# Improving a nanobody against a DUF424 domain-containing protein, step by step

The target is a DUF424 domain-containing protein from Halobacteria, and the binder is a nanobody. Residues are numbered sequentially along each chain shown.

Target sequence: MTDDEGTDAPADAKLLLTERETEEGLLVSVCDADVLGETFEDGELSLSVTEEFYGGDSASTEAVAASLARCDTANLVGEMAVEIAIDEGFVDEANVLDIDGTRHAQLLWM

Starting nanobody: QVQLQESGGGLVQAGGSLRLSCAASGSNIEYHRMGWYRQAPGKQREFVAISRPDLIRYAGSVKGRFTISRDNAKNTVYLQMNSLEPEDTAVYYCNVGGLRSEYWGQGTQVTVSA

Predicted complex (target, then binder):
Amino acid sequence: MTDDEGTDAPADAKLLLTERETEEGLLVSVCDADVLGETFEDGELSLSVTEEFYGGDSASTEAVAASLARCDTANLVGEMAVEIAIDEGFVDEANVLDIDGTRHAQLLWM
Amino acid sequence: QVQLQESGGGLVQAGGSLRLSCAASGSNIEYHRMGWYRQAPGKQREFVAISRPDLIRYAGSVKGRFTISRDNAKNTVYLQMNSLEPEDTAVYYCNVGGLRSEYWGQGTQVTVSA
């Protein structure tokens, strides 16, 4: 197998971003690439980072911040995804869930 | 406006199973928060289970016995109730939440006999 067989993702791809227009507005899903496909459970909670809901395109920190600023709602999983929302002031760190070693937050504008 | 119709309640012996259904009309509920609540006579309505596209939560008293699930093609949410106990006797309500609105069904009676 040669080195130029192609890479399905960039070597430094770390964030996945999905935007969806829904009847209630723009819904944004962001996760760290390394948690895609995982399920995290803590007591009565089960968080599933499915390809169907979180399997978006590779995105820069800047693109994620821009999408979060425009969205009506967002779901975030992972250290990097959640940290962007905290740093931009979209999420209060006190409202971040720690589930089975990963972080999760939701943004609900208005 | 979203309208919700629960079904599947009834009388069952302790240890038995029931599956509740909540069919939604008027709007697609694929990305909504869906939940089940219940109210026994003389008590406040209490949380049973919630499903978001990425997160499921159960009340401690039903964890391991009840399972919430969705069928987006039918715009329907389900509650599979196993190992039923008399304490599960209540009217069960479906709830759908969006950004600006919350909808409730009419309820379906579940009665668990000893």

Every structure and every effect described here comes from computation; nothing has been tested at the bench.

## 1. R57K and G98T

The first step changed two residues of the starting nanobody: R57K in CDR2 and G98T in CDR3. Together they are favored by the calculation, so the pair was carried forward as the best design so far.

At position 57, little moved. The binder's Arg57 lay against the target's Glu44 and Leu45, and Lys57 does the same, keeping a positive charge beside an acidic residue. Position 98 changed more. Gly98 only grazed the target's Glu24, while Thr98 hydrogen-bonds to it and rests against it. A likely reason for the gain is that threonine brings a polar side chain where glycine has none, though the two changes were not separated here.

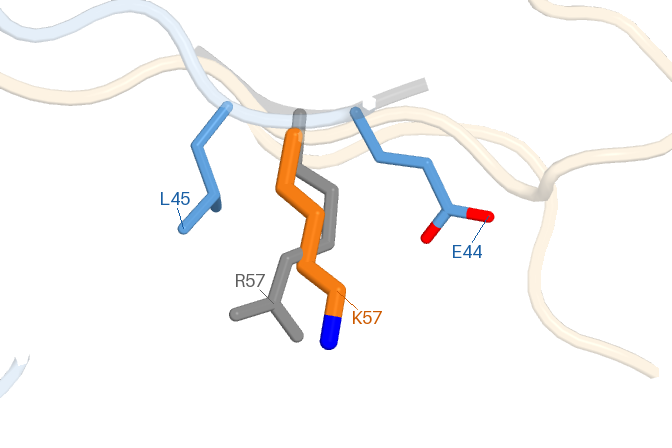
Close-up of R57K, with the old side chain in gray, the new one in orange and the target's Glu44 and Leu45 in blue. These views use one predicted model apiece and draw its polar contacts as dashes; only those that persist from model to model count as bonds in the text.

## 2. I56L and Y58F

Next came two conservative changes in CDR2, I56L and Y58F. Predicted binding is essentially unchanged, and the best design so far stayed as it was.

Both binder residues hold the target through their backbones: Ile56 pairs with the target's Ser46 and Tyr58 with Glu44. Leu56 and Phe58 keep those backbone hydrogen bonds. The one loss was nearby, where the binder's Lys63 no longer rested on Glu44. Since Phe58 lacks tyrosine's hydroxyl, the flat result suggests that this hydroxyl contributes little to the predicted interface.

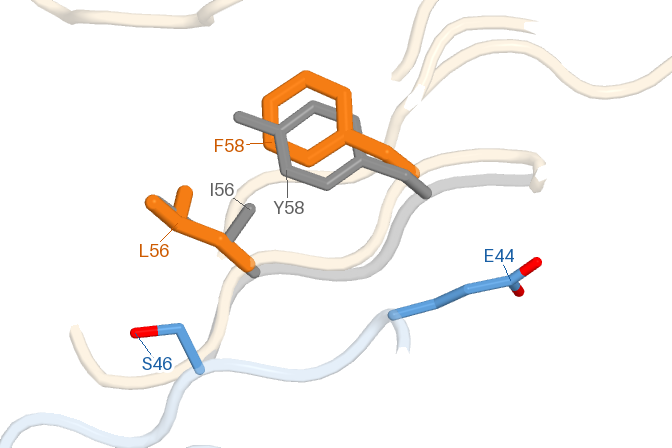
Close-up of I56L and Y58F, with the target's Glu44 and Ser46.

## 3. N28S

This step made a single change in CDR1, N28S. It is predicted to be tolerated, with no real difference either way, and it was not carried forward.

Asn28 had no lasting contact with the target in the best design so far, and Ser28 only brushes the target's Glu23. Swapping one small polar side chain for another at the edge of the interface would be expected to matter little, which fits the result.

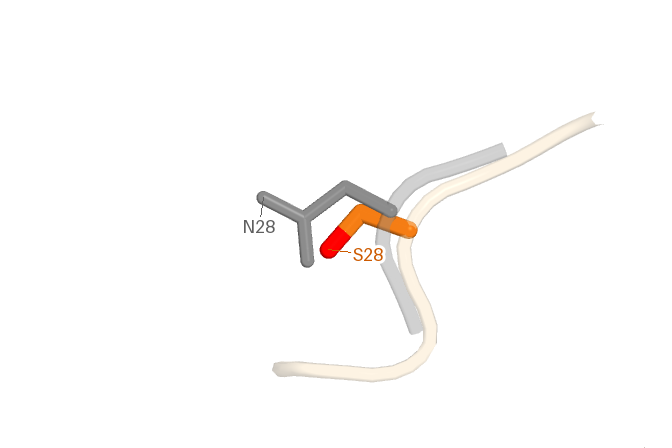
Close-up of N28S; no target residue is close enough to be drawn.

## 4. K57L and R100Y

Here K57L in CDR2 was combined with R100Y in CDR3. The pair is disfavored by the calculation, and the best design so far was kept.

Leu57 still lies against the target's Glu44 and Leu45, as Lys57 did. Tyr100 touches Glu24, Asp72 and Met110 only lightly, much as Arg100 lightly touched Glu24 and Met110. The binder's Gly60 also lost its backbone hydrogen bond to Glu44. Both changes remove a positive charge near acidic target residues, which may be part of the cost, but the step cannot say which of them mattered more.

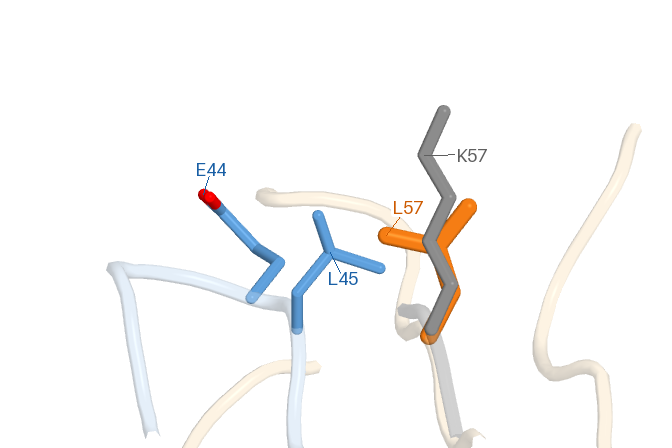
Close-up of K57L, with the target's Glu44 and Leu45.

## 5. Y31D and L55G

Y31D in CDR1 and L55G in CDR2 were tried together. The combination is predicted to be severely damaging, and it was dropped.

In the best design so far, Tyr31 hydrogen-bonds to the target's Arg20 and lies against Arg20, Leu27 and Phe53, while Leu55 covers Leu45 and Leu47. For the double variant the model did not settle on a trustworthy arrangement, so there are no new contacts to compare. The step replaces an aromatic side chain with a small charged one and removes the side chain of a leucine, so a loss of nonpolar contact is a reasonable inference. How the damage divides between the two is unknown.

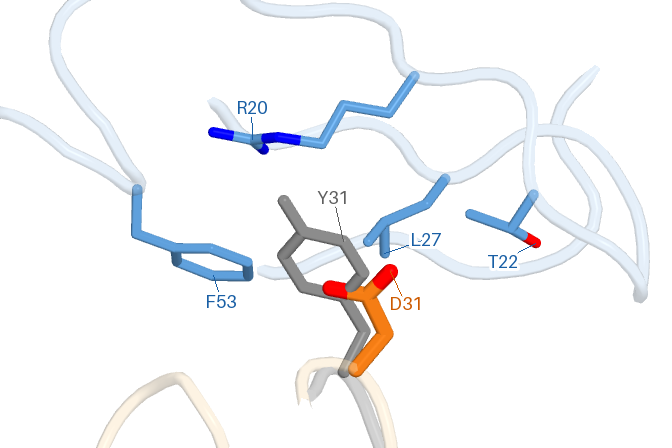
Close-up of Y31D, with the variant laid onto the earlier design's pose and the target's Arg20, Thr22, Leu27 and Phe53 drawn.

## 6. L55T and L99F

The changes were L55T in CDR2 and L99F in CDR3. This pair is expected to hurt binding, and the best design so far remained in place.

Thr55 sits on the target's Ser46 and Leu47, where Leu55 had covered Leu45 and Leu47. Phe99 spreads across Glu24, Gly25, Leu27, Asp72 and Thr73, but the backbone hydrogen bond from position 99 to Glu24 disappears. Elsewhere, the binder's Asn28 gained a backbone hydrogen bond to Glu23 and Arg100 a salt bridge with Asp72, while Arg52 lost its hydrogen bond to His104. The more polar Thr55 may suit the target's leucines less well, but the larger footprint of Phe99 clearly did not rescue the pair.

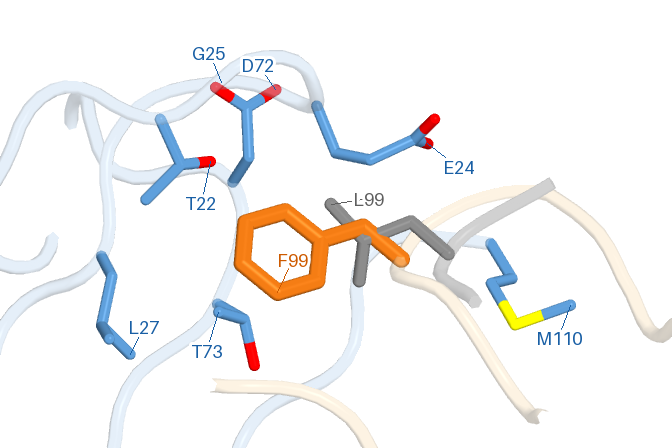
Close-up of L99F, with the target's Thr22, Glu24, Gly25, Leu27, Asp72, Thr73 and Met110.

## 7. D54I and R100Y

This step joined D54I in CDR2 to a second try of R100Y in CDR3. Predicted binding is sharply reduced, and neither change was kept.

Asp54 is among the most connected residues of the binder. It hydrogen-bonds to the target's Tyr54, pairs backbone to backbone with Ser48, and touches Leu47, Phe53, Tyr54 and Asn75. Arg100 makes only light contact with Glu24 and Met110. The model gave no dependable pose for the variant, so its contacts cannot be read. Isoleucine has no polar group in its side chain to replace the aspartate's, which could account for much of the loss, although R100Y was changed too.

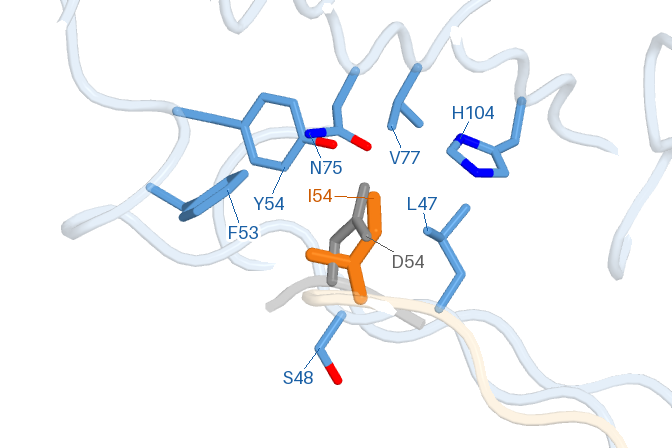
Close-up of D54I, with the target's Leu47, Ser48, Phe53, Tyr54, Asn75, Val77 and His104.

## 8. P53E and D54Y

Two neighbors in CDR2 were changed at once, P53E and D54Y. The calculation strongly disfavors them, and the best design so far did not change.

The binder's Pro53 rests on the target's Phe53, next to the network that Asp54 makes with Ser48, Tyr54 and their surroundings. Again no reliable pose emerged, so what replaced those contacts is unknown. Putting a charged glutamate against an aromatic ring and a bulky tyrosine in place of a compact aspartate are both plausible problems; the step does not tell them apart.

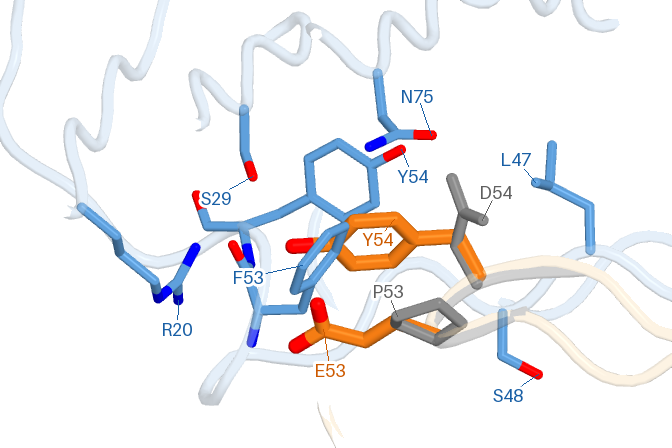
Close-up of P53E and D54Y, with the variant laid onto the earlier design's pose and the target's Arg20, Ser29, Leu47, Ser48, Phe53, Tyr54 and Asn75 drawn.

## 9. Y31A

Y31A was a single change in CDR1. On its own it is predicted to be highly damaging, so Tyr31 stayed.

The binder's Tyr31 had hydrogen-bonded to the target's Arg20 and lain against Arg20, Leu27 and Phe53. Ala31 keeps only a faint touch on Thr22 and Leu27. With nothing else altered, the loss can be assigned to this position, and the simplest inference is that alanine is too small to replace the tyrosine's aromatic and polar contacts.

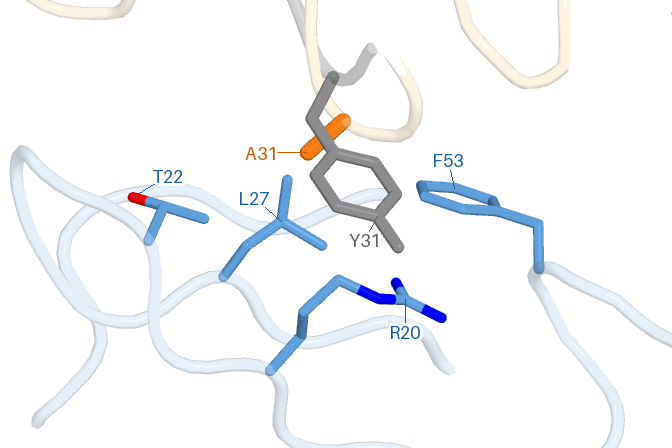
Close-up of Y31A, with the target's Arg20, Thr22, Leu27 and Phe53.

## 10. H32L and L55I

This step paired H32L in CDR1 with L55I in CDR2. Predicted binding is improved, and the pair became part of the best design so far.

His32 had rested on the target's Glu24, and Leu32 touches it only lightly. Ile55 still covers Leu45 and Leu47 and also reaches His104. Around them, the binder's Asn28 gained a backbone hydrogen bond to Glu23 and Asp54 a hydrogen bond to His104, while Thr98 lost its hydrogen bond to Glu24. Isoleucine keeps the nonpolar character that suits the target's leucines, which probably helps, but H32L was never tested apart from it.

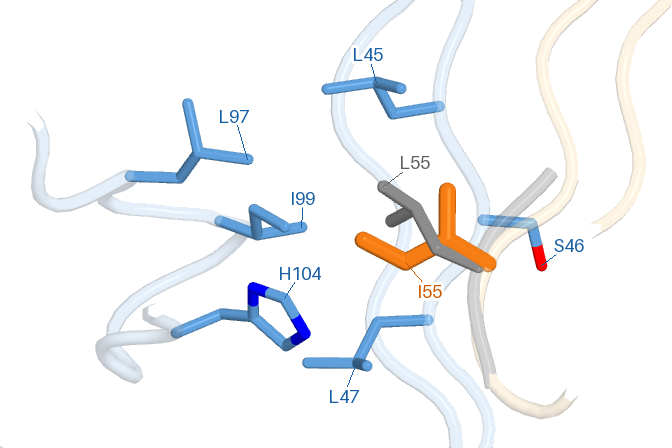
Close-up of L55I, with the target's Leu45, Ser46, Leu47, Leu97, Ile99 and His104.

## 11. R52T

A single change followed in CDR2, R52T. It is predicted to be advantageous, and it was carried forward.

The contacts alone would not have suggested this. The binder's Arg52 hydrogen-bonded to the target's Gln106, and Thr52 makes no steady contact with the target at all. The interface therefore does not explain the gain. It does show that a visible hydrogen bond is not always worth keeping in the prediction.

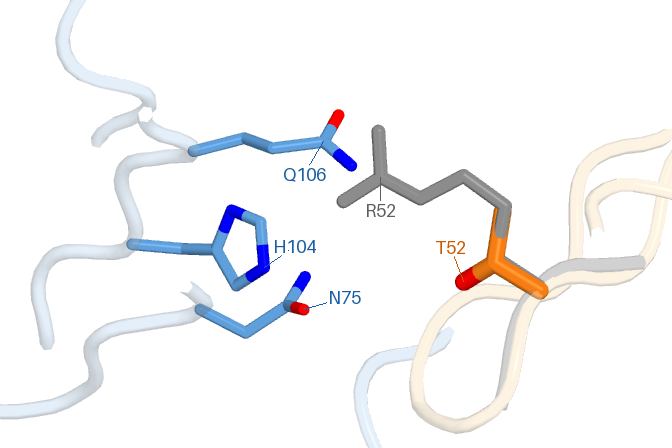
Close-up of R52T, with the target's Asn75, His104 and Gln106.

## 12. P53L and L99I

P53L in CDR2 and L99I in CDR3 were changed together. Despite the mild chemistry, the pair is predicted to be severely damaging, and it was set aside.

Leu53 touches more of the target than Pro53 did, reaching Leu27 and Asn75 as well as Phe53. Ile99 keeps the backbone hydrogen bond to Glu24 and the contact with it, but trades Leu108 for Thr73. The binder's Asp54 also lost its contact with Phe53. These shifts look too modest to explain so large a drop, and the two changes cannot be separated.

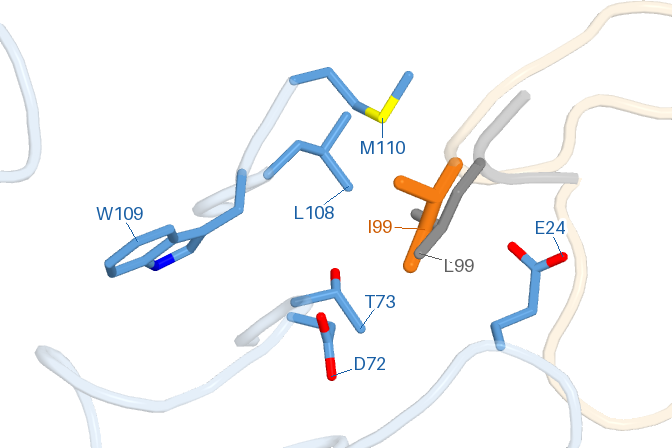
Close-up of L99I, with the target's Glu24, Asp72, Thr73, Leu108, Trp109 and Met110.

## 13. N28S

N28S in CDR1 was tried again, now on the improved background. Once more the predicted effect is neutral, and the best design so far kept its asparagine.

This time the binder's Asn28 did have a contact to lose, a backbone hydrogen bond to the target's Glu23. Ser28 makes the same bond. Because the backbone supplies it, the side chain can probably vary without much consequence.

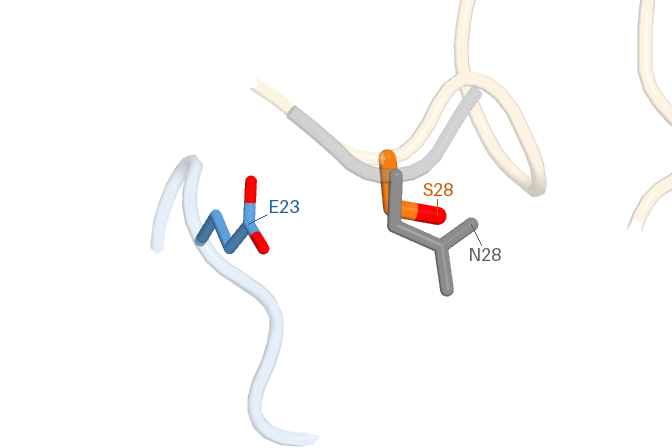
Close-up of N28S, with the target's Glu23.

## 14. P53Y and I56R

The changes here were P53Y and I56R, both in CDR2. They are expected to hurt binding badly, and neither was retained.

Tyr53 still rests on the target's Phe53, and Arg56 keeps the backbone pairing with Ser46. The one listed loss is the contact between the binder's Asp54 and Phe53. Bulk at position 53 or a new charge at position 56 might be poorly accommodated, but the contacts give only a partial account, and no share can be assigned.

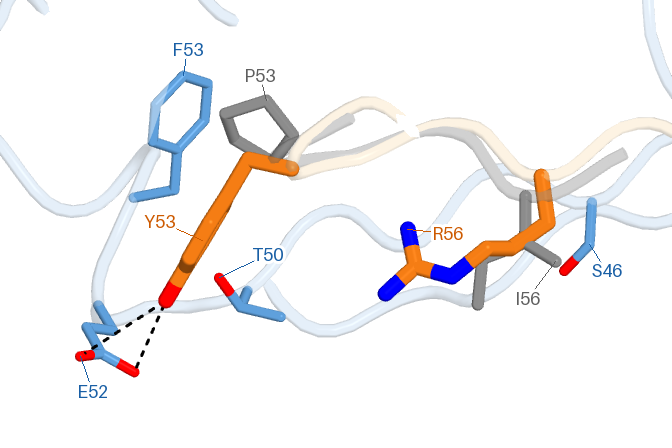
Close-up of P53Y and I56R, with the target's Ser46, Thr50, Glu52 and Phe53.

## 15. K57R

K57R took one CDR2 position back to its original arginine. Its predicted effect is negligible, and Lys57 was retained.

The binder's Lys57 touched the target's Glu44 and Leu45 lightly, while Arg57 settles more firmly on Leu45. Both side chains are long and positively charged, which likely explains why they look interchangeable. This also hints that G98T mattered more in the first step, though the background had changed since then.

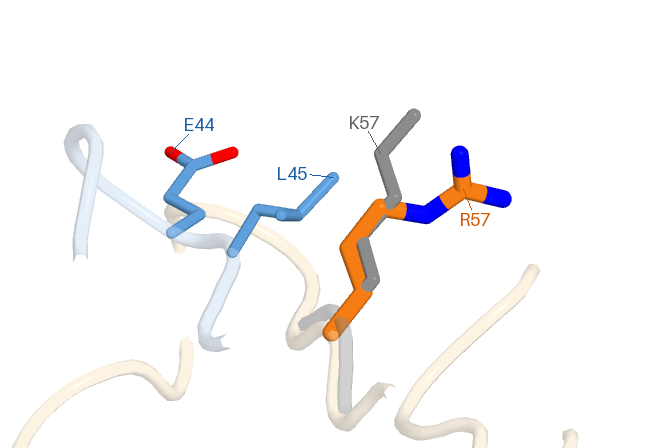
Close-up of K57R, with the target's Glu44 and Leu45.

## 16. Y31R and Y58G

This step combined Y31R in CDR1 with Y58G in CDR2. The calculation weighs heavily against the pair, and the best design so far stood.

Tyr31 hydrogen-bonds to the target's Arg20 and touches Arg20, Thr22, Leu27 and Phe53; Tyr58 pairs through its backbone with Glu44. No credible pose was obtained for the variant. Arg31 would place a positive charge near the target's own Arg20, a likely source of repulsion, while the contribution of Gly58 remains open.

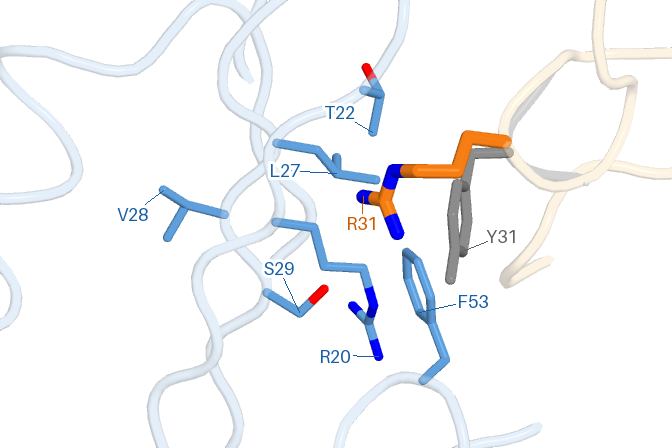
Close-up of Y31R, with the variant laid onto the earlier design's pose and the target's Arg20, Thr22, Leu27, Val28, Ser29 and Phe53 drawn.

## 17. Y31D and L99F

Y31D in CDR1 and L99F in CDR3 had each appeared before, but not together. As a pair they are predicted to be damaging, and they were not adopted.

Asp31 keeps only the contact with the target's Leu27, losing the hydrogen bond to Arg20. Phe99 reaches Glu24, Gly25, Leu27, Asp72 and Thr73 but gives up the backbone hydrogen bond to Glu24. The binder's Arg100 gained a salt bridge with Asp72 and contact with Trp109, while Leu32 lost its contact with Glu24 and Gly60 its backbone bond to Glu44. Aspartate's opposite charge to Arg20 evidently did not make up for the missing aromatic ring.

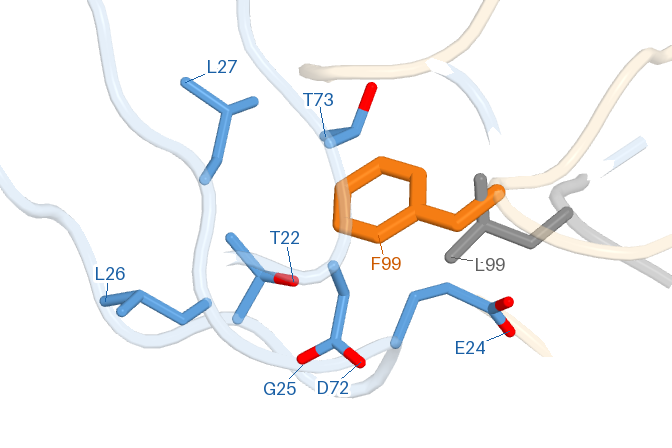
Close-up of L99F, with the target's Thr22, Glu24, Gly25, Leu26, Leu27, Asp72 and Thr73.

## 18. N28K

The last step was N28K in CDR1. Predicted binding is again about level, so the change was not taken up.

Lys28 makes the same backbone hydrogen bond to the target's Glu23 as Asn28. A positive side chain near a glutamate might have been expected to help, but no added contact appeared, consistent with a position where the backbone does the work.

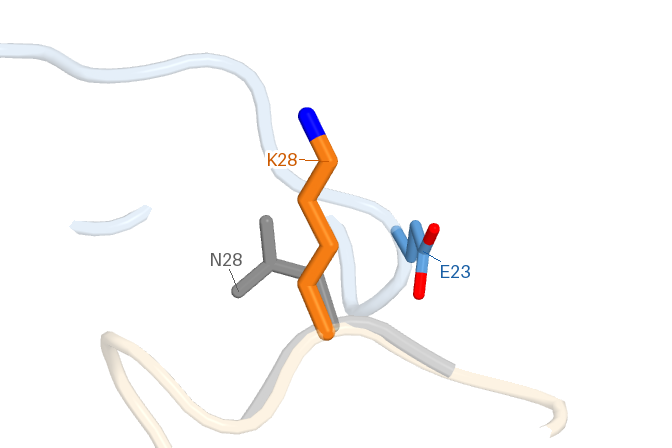
Close-up of N28K, with the target's Glu23.

## The best design overall

The best design is the one reached at step 11. It carries R57K, G98T, H32L, L55I and R52T, and is predicted to be a large improvement over the starting nanobody.

Final nanobody: QVQLQESGGGLVQAGGSLRLSCAASGSNIEYLRMGWYRQAPGKQREFVAISTPDIIKYAGSVKGRFTISRDNAKNTVYLQMNSLEPEDTAVYYCNVGTLRSEYWGQGTQVTVSA

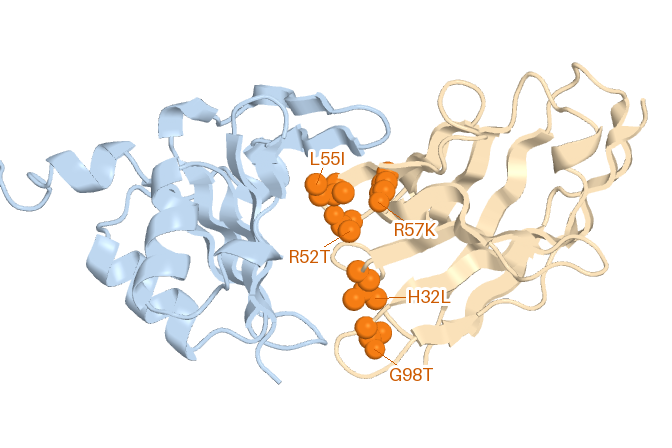
The whole final complex, with the target in pale blue, the binder in pale orange, and the side chains that differ from the start as orange spheres.

## What this target wants from a binder

The predictions most clearly favor an aromatic, hydroxyl-bearing side chain at binder position 31, against the target's Arg20, Thr22, Leu27 and Phe53. Alanine alone was very costly there, and aspartate and arginine did poorly in combinations.

CDR2 carries much of the rest. Position 55 appears to want a nonpolar side chain over Leu45 and Leu47, with isoleucine in the best design; glycine and threonine appeared only in losing pairs. Keeping Asp54 and Pro53 is the safer choice, since every step that altered either was strongly disfavored, though neither was tested alone. Positions 56 and 58 contribute backbone pairing: leucine and phenylalanine were tolerated, while arginine and glycine appeared only in failed pairs. At position 57, lysine and arginine look equivalent, and leucine is doubtful. Position 52 did better with threonine than arginine, for reasons the contacts do not show.

In CDR3, threonine at 98 and leucine at 99 suit the region around Glu24. Phenylalanine or isoleucine at 99 came only with losses, always alongside another change. Position 28 is permissive.

The main things to avoid are losing the aromatic ring at 31 and disturbing the 53–54 pair. Extra contacts are also a poor guide by themselves: several variants gained them and were still predicted to bind less well.